# Edits to a minibinder against a bacterial phosphoesterase HXTX domain-containing protein

Target sequence: MDDRPLILTALLDEPTQTRLDDLRARHFPAGRNHLAAHLTLFHALPGDAAAELVADLSAATDRAPVTARVTGLRLLGRGVAFVLDGPELSALRRGVADRWRDRLTPQDAGRVDLHVTVQNKVAPAAARALHDDLAAGFEPWTAAVPGLALWRYDGGPWETGPRFPFTR

Starting binder sequence: SDEEIADLLLDLAKNGTDDEFKKAFDKYFDDPKYKDVVIDAFDGEEGRKQLYEIRKSEPFYKLIPYLI

All structures and binding outcomes described here came from prediction, and none was measured.

## p.Tyr52Lys and p.Glu53Arg

The mutant carrying p.Tyr52Lys and p.Glu53Arg, both in binder helix 4, was predicted to bind far more tightly than the starting design, which could not be placed confidently on the target. Lys52 lay against target Asp154, their backbones hydrogen-bonded, while Arg53 made no consistent contact. The added positive charge may have suited this acidic site, but neither edit was tested alone. Both entered the baseline.

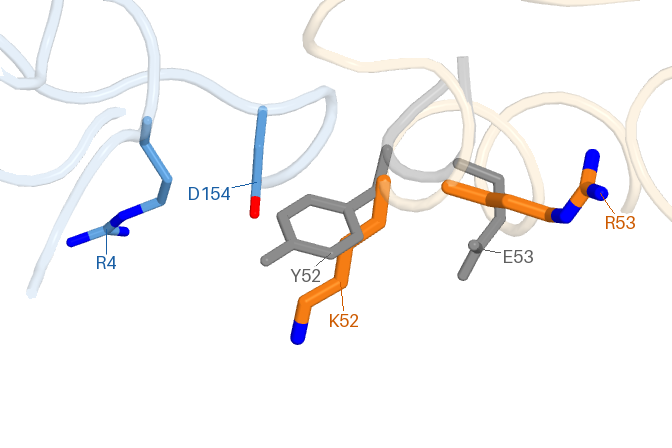
Binder edits p.Tyr52Lys and p.Glu53Arg with target Arg4 and Asp154, showing old side chains in gray, new ones in orange and target residues in blue. Here and below, any dashes link polar atoms that lie close in one sampled model; a bond that most other predictions lack is treated as absent in the text.

## p.Phe60Arg

With p.Phe60Arg in helix 5, the binder was expected to bind far worse than the baseline. Phe60 had rested against target Pro5, Tyr153 and Asp154, whereas the mutant had no reliable placement. A flexible, charged side chain probably could not replace an aromatic ring packed against proline and tyrosine. Phe60 was retained.

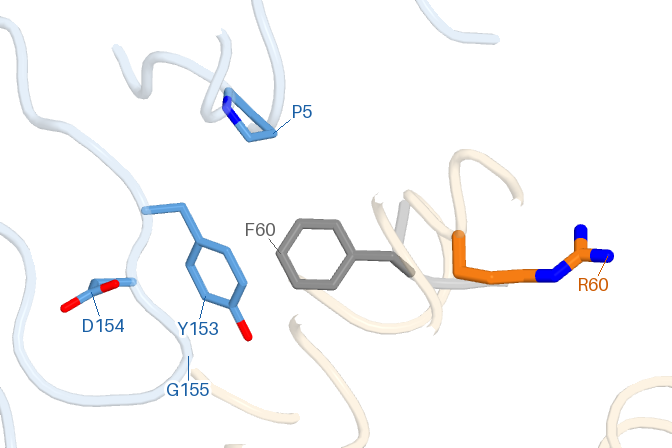
Binder edit p.Phe60Arg with target Pro5, Tyr153 and Asp154.

## p.Ile68Val

Weaker binding was computed for p.Ile68Val, at the binder's C-terminus. Ile68 had packed against target Ile7, Leu35, Tyr153 and Trp158, with a backbone hydrogen bond to His38. Valine still touched His38 but lost that bond and the Ile7 contact, suggesting that it was too short to fill this hydrophobic pocket. Ile68 stayed.

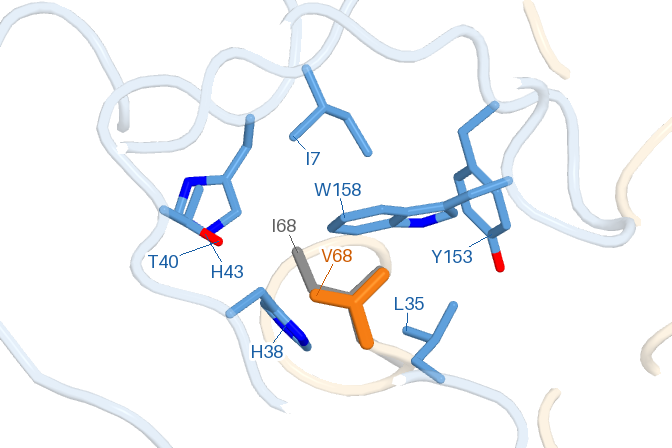
Binder edit p.Ile68Val with target Ile7, Leu35, His38, Tyr153 and Trp158.

## p.Arg55Leu

For p.Arg55Leu, in the loop after helix 4, predicted binding strength fell. Arg55 had formed a salt bridge with target Asp3 and leaned on Asp154; leucine instead met Arg4, Pro5 and Tyr153. Binder Phe60 also lost target Asp154, and binder Ile68 lost target Ile7. The new contacts apparently did not compensate for these losses, and the edit was dropped.

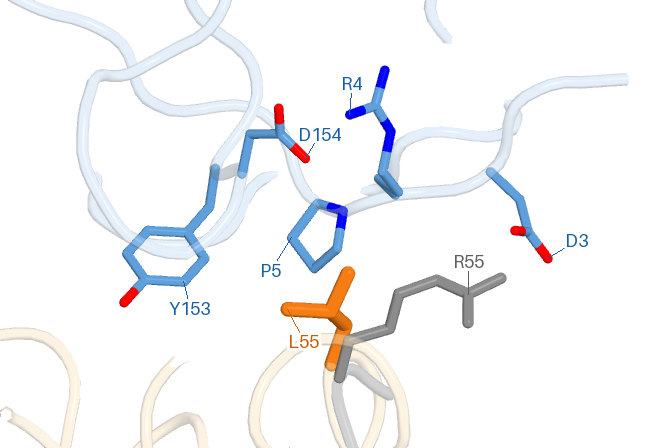
Binder edit p.Arg55Leu with target Asp3, Arg4, Pro5, Tyr153 and Asp154.

## p.Asp43Gln and p.Lys56Arg

The mutant combining p.Asp43Gln (helix 3) and p.Lys56Arg (loop) was predicted to bind far less tightly, and its position on the target became uncertain. Asp43 had formed salt bridges with target Arg32 and Lys121, and Lys56 with target Asp3. Neutral glutamine cannot form such bridges, a plausible cause, although the edits were not separated. Neither was kept.

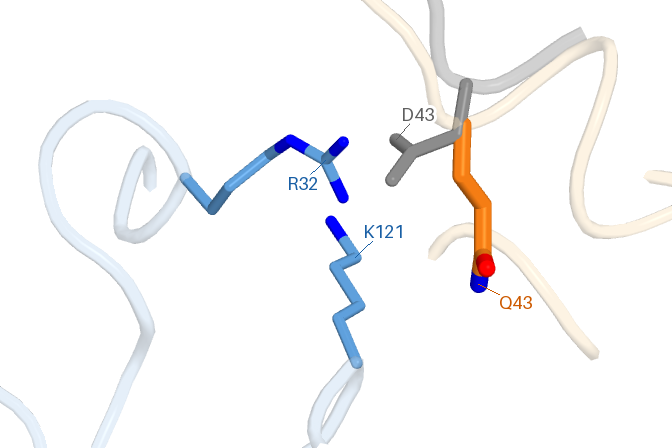
Binder edit p.Asp43Gln with target Arg32 and Lys121.

## p.Lys56Glu

With p.Lys56Glu, the binder was expected to bind worse than the baseline. The salt bridge to target Asp3 gave way to neighboring negative charges, which presumably repelled each other. Binder Asp40 gained a salt bridge with target Arg32, but the edit was discarded.

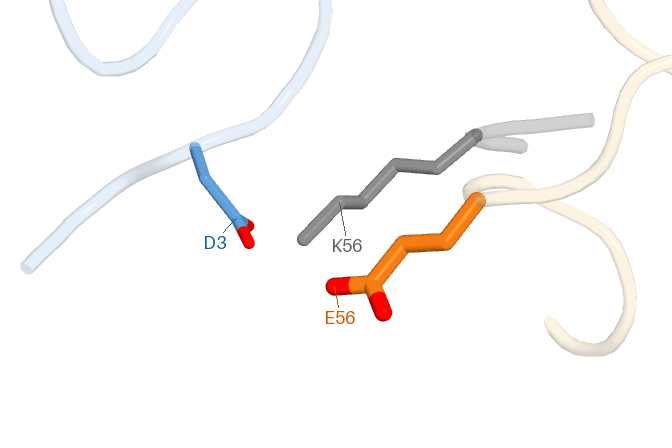
Binder edit p.Lys56Glu with target Asp3.

## p.Lys56Asn

Tighter binding was computed for p.Lys56Asn. In place of the lysine salt bridge, asparagine hydrogen-bonded to target Asp3, including its backbone. A short, neutral amide may have fitted here better than either charged residue. Binder Asp40 again paired with target Arg32, but it had also done so with Glu56, so that bridge alone did not explain the result. Asn56 joined the baseline.

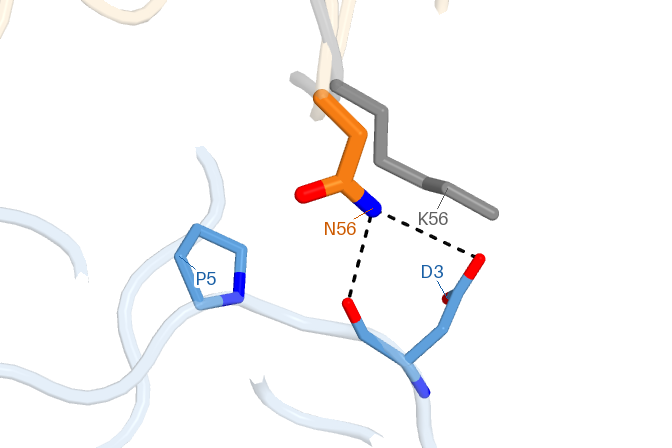
Binder edit p.Lys56Asn with target Asp3 and Pro5.

## p.Asp40Asn and p.Lys52Arg

For p.Asp40Asn with p.Lys52Arg, predicted binding strength dropped sharply. Asp40, in helix 3, had bridged target Arg32 and Arg78, whereas asparagine only grazed Arg32. Arg52 preserved the packing and backbone hydrogen bond with target Asp154 and formed a salt bridge to it. Losing the acid was the likelier cause, though this was not isolated. Both edits were dropped.

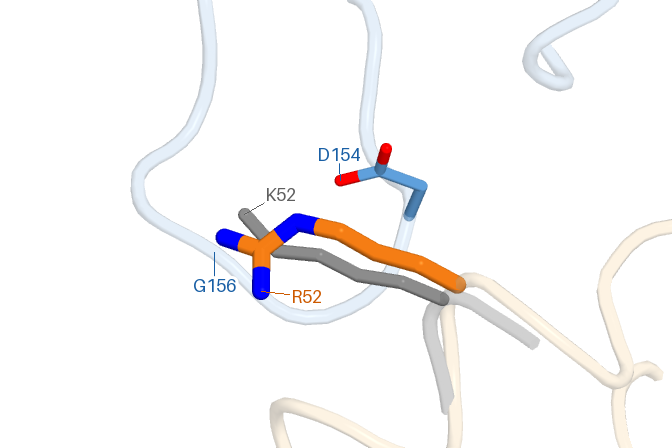
Binder edit p.Lys52Arg with target Asp154 and Gly156.

## p.Arg55Leu

Applied to the baseline containing Asn56, p.Arg55Leu was predicted to bind far less tightly. Leucine touched target Arg4 and Tyr153 but again gave up the Asp3 salt bridge and the Asp154 contact. Binder Leu51 lost target Gly155, while Lys52 lost its backbone bond to Asp154 and Phe60 its packing there. Despite new contacts from binder Arg48, this suggested that Arg55 helped hold the binder against the target's Asp154 loop. Arg55 remained.

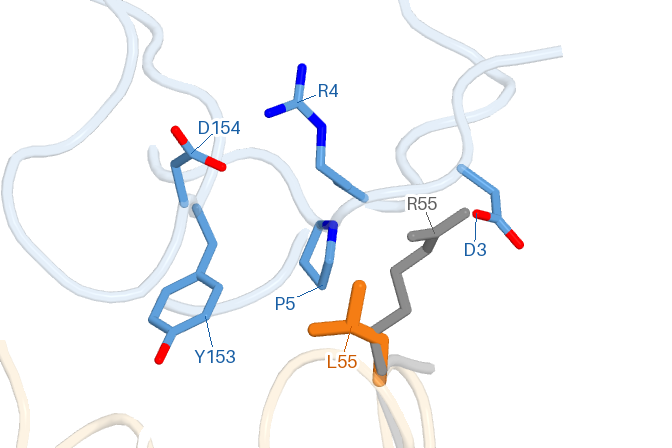
Binder edit p.Arg55Leu with target Asp3, Arg4, Tyr153 and Asp154.

## p.Lys14Glu and p.Leu67Phe

With p.Lys14Glu (helix 1) and p.Leu67Phe (helix 5), the binder was expected to bind worse. Neither residue at position 14 made lasting contact with the target. Leu67 had only brushed target Leu35, Lys121 and Tyr153; phenylalanine packed against Tyr153, while binder Phe60 lost that contact. The new ring may have displaced an existing interaction, although an effect of Glu14 could not be excluded. The baseline was unchanged.

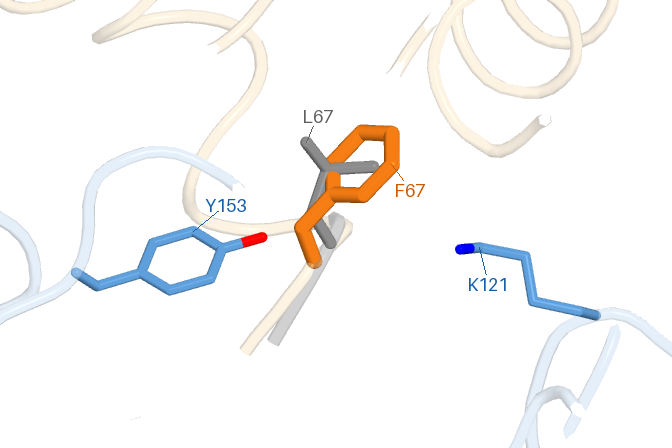
Binder edit p.Leu67Phe with target Lys121 and Tyr153.

## p.Pro65Ile

Tighter binding was computed for p.Pro65Ile, in helix 5. Both residues lay against target His43 and Gln107, so the local contacts did not explain the gain. Isoleucine may have covered that surface better, or steadied the helix by supplying the backbone NH that proline lacks. Binder Arg48 also gained a hydrogen bond to target His34. Ile65 was carried forward.

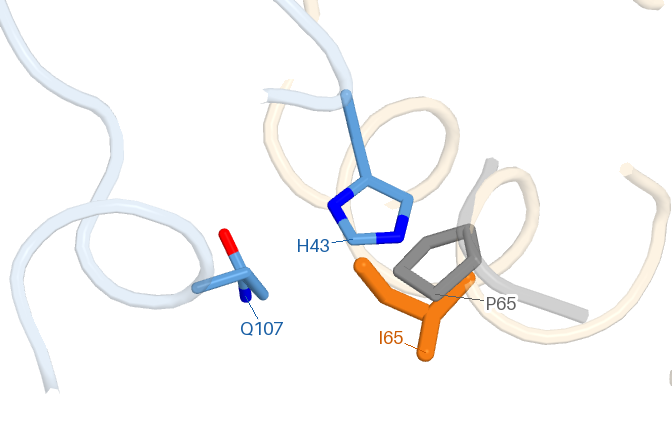
Binder edit p.Pro65Ile with target His43 and Gln107.

## p.Arg48Glu

For p.Arg48Glu, in helix 4, predicted binding strength declined. Glutamate lost the hydrogen bond to target His34 and settled against Gly155 and Gly156. A new bond between binder Glu58 and target Gln107 apparently did not make up the difference. Arg48 was kept.

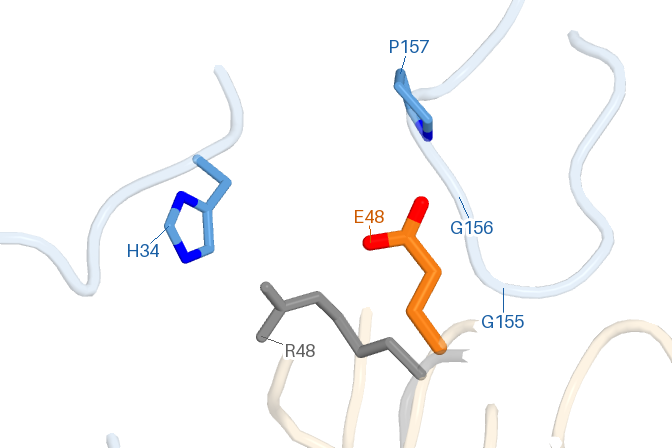
Binder edit p.Arg48Glu with target His34, Gly155 and Gly156.

## p.Arg48Tyr

The p.Arg48Tyr mutant was predicted to bind far less tightly than the baseline. Like glutamate, tyrosine traded target His34 for Gly155 and Gly156, and binder Glu58 bonded to target Gln107. Here, however, binder Leu51 also lost target Gly155, Lys52 its backbone bond to Asp154, and Arg55 its packing on Asp154. The bulky ring may have pushed that loop away. The edit was not kept.

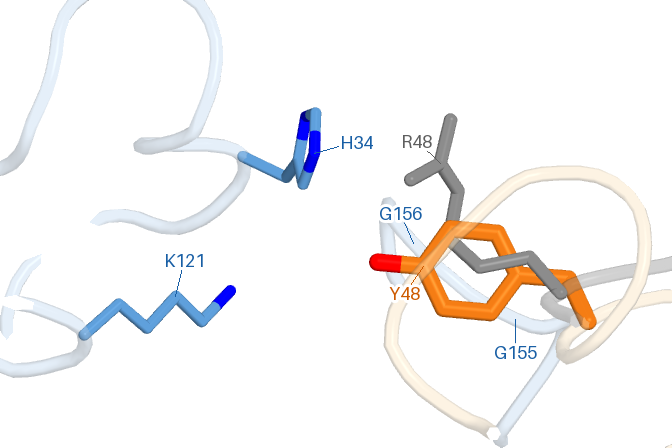
Binder edit p.Arg48Tyr with target His34, Gly155 and Gly156.

## p.Arg48Leu and p.Lys52His

With p.Arg48Leu and p.Lys52His, the binder was expected to bind far worse, and no dependable arrangement emerged. Leucine could not reproduce the hydrogen bond from Arg48 to target His34. Histidine, shorter and mostly neutral, was unlikely to sustain the salt bridge that Lys52 made with target Asp154 in this baseline. Either edit could have contributed, and both were discarded.

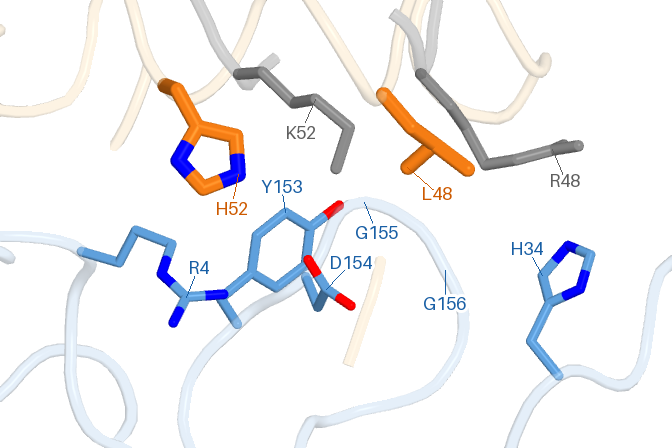
Binder edits p.Arg48Leu and p.Lys52His with target His34, Asp154 and Gly155.

## p.Arg48Tyr and p.Ile68Asn

Much weaker binding was computed for p.Arg48Tyr with p.Ile68Asn, and the mutant could not be positioned with confidence. Arg48 had bonded to target His34, and Ile68 had nestled among target Ile7, His43, Tyr153 and Trp158. Tyr48 alone had already been strongly unfavorable, and a polar amide in the hydrophobic pocket probably compounded the problem. Neither edit was adopted.

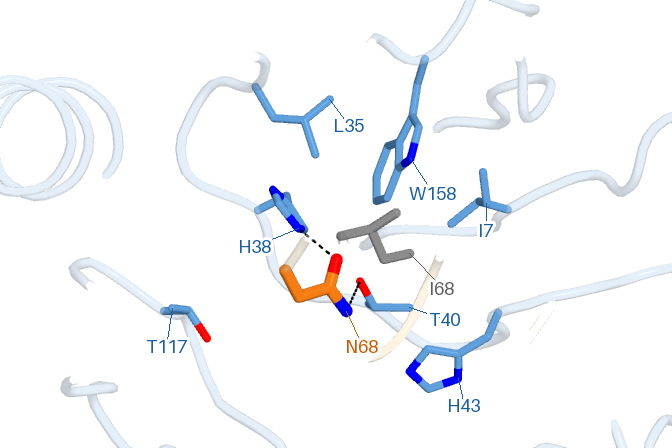
Binder edit p.Ile68Asn with target Ile7, Leu35, His43 and Trp158.

## p.Asp36Glu and p.Leu67Trp

For p.Asp36Glu (helix 3) with p.Leu67Trp, predicted binding strength fell steeply. Glu36 preserved the packing and salt bridge with target Arg78. Trp67 merely skimmed target Leu35 and no longer reached Tyr153. Binder Leu51, Lys52 and Arg55 lost contacts with target Asp154 or Gly155, although Lys52 gained Gly155 and binder Ile68 gained target Thr40. The large indole may have shifted the binder, but it was not tested alone. Both edits were dropped.

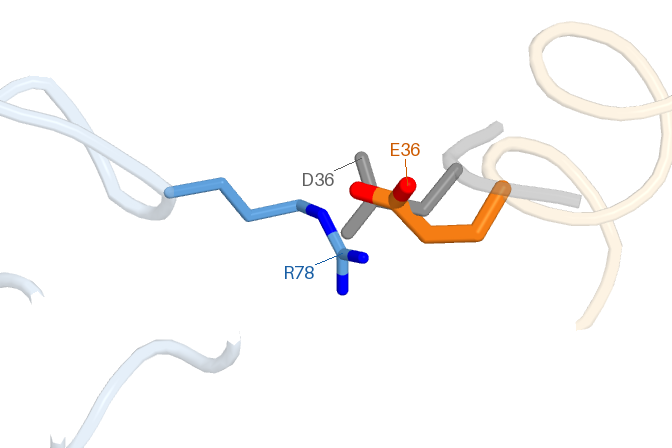
Binder edit p.Asp36Glu with target Arg78.

## Final design and what the predictions favored

The best design carried p.Tyr52Lys, p.Glu53Arg, p.Lys56Asn and p.Pro65Ile. It had a confidently modelled interface and was predicted to bind far more tightly than the starting design.

Final binder sequence: SDEEIADLLLDLAKNGTDDEFKKAFDKYFDDPKYKDVVIDAFDGEEGRKQLKRIRNSEPFYKLIIYLI

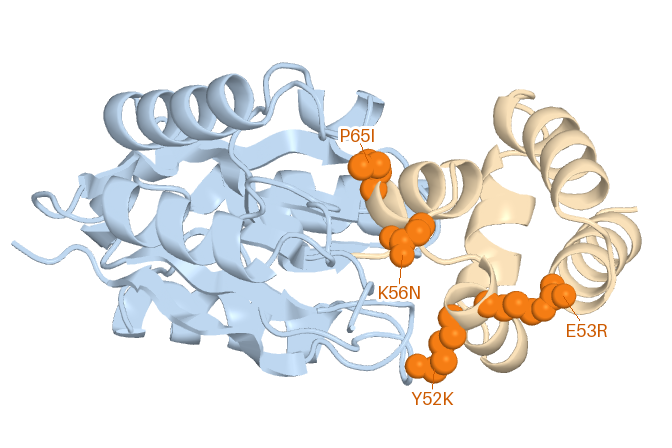
The final complex, with the target in pale blue, the binder in pale orange and side chains differing from the start as orange spheres.

The predictions favored acidic residues at binder positions 36, 40 and 43, facing target Arg32, Arg78 and Lys121, although none was edited alone. Along helix 4 and the following loop, they favored Arg48 near target His34, Lys52 against Asp154, Arg55 paired with Asp3, and neutral Asn56 at the Asp3 backbone. Binder Leu51, never varied, lay against target Gly155.

Toward the C-terminus, the models favored hydrophobic side chains: aromatic Phe60 on target Pro5 and Tyr153, Ile65 on His43 and Gln107, and Ile68 in the pocket formed by Ile7, His43, Tyr153 and Trp158. The unedited binder residues Tyr61 and Ile64 extended this surface, the former against target Ala44 and Thr105 and the latter against His43 and Tyr153.

The changes to avoid, according to the predictions, were replacing Arg48 or Arg55, placing an acid at position 56 or arginine at position 60, and shortening Ile68. Neutralizing Asp40 or Asp43, putting an aromatic ring at position 67 and making position 68 polar also appeared unfavorable, but were seen only alongside other edits.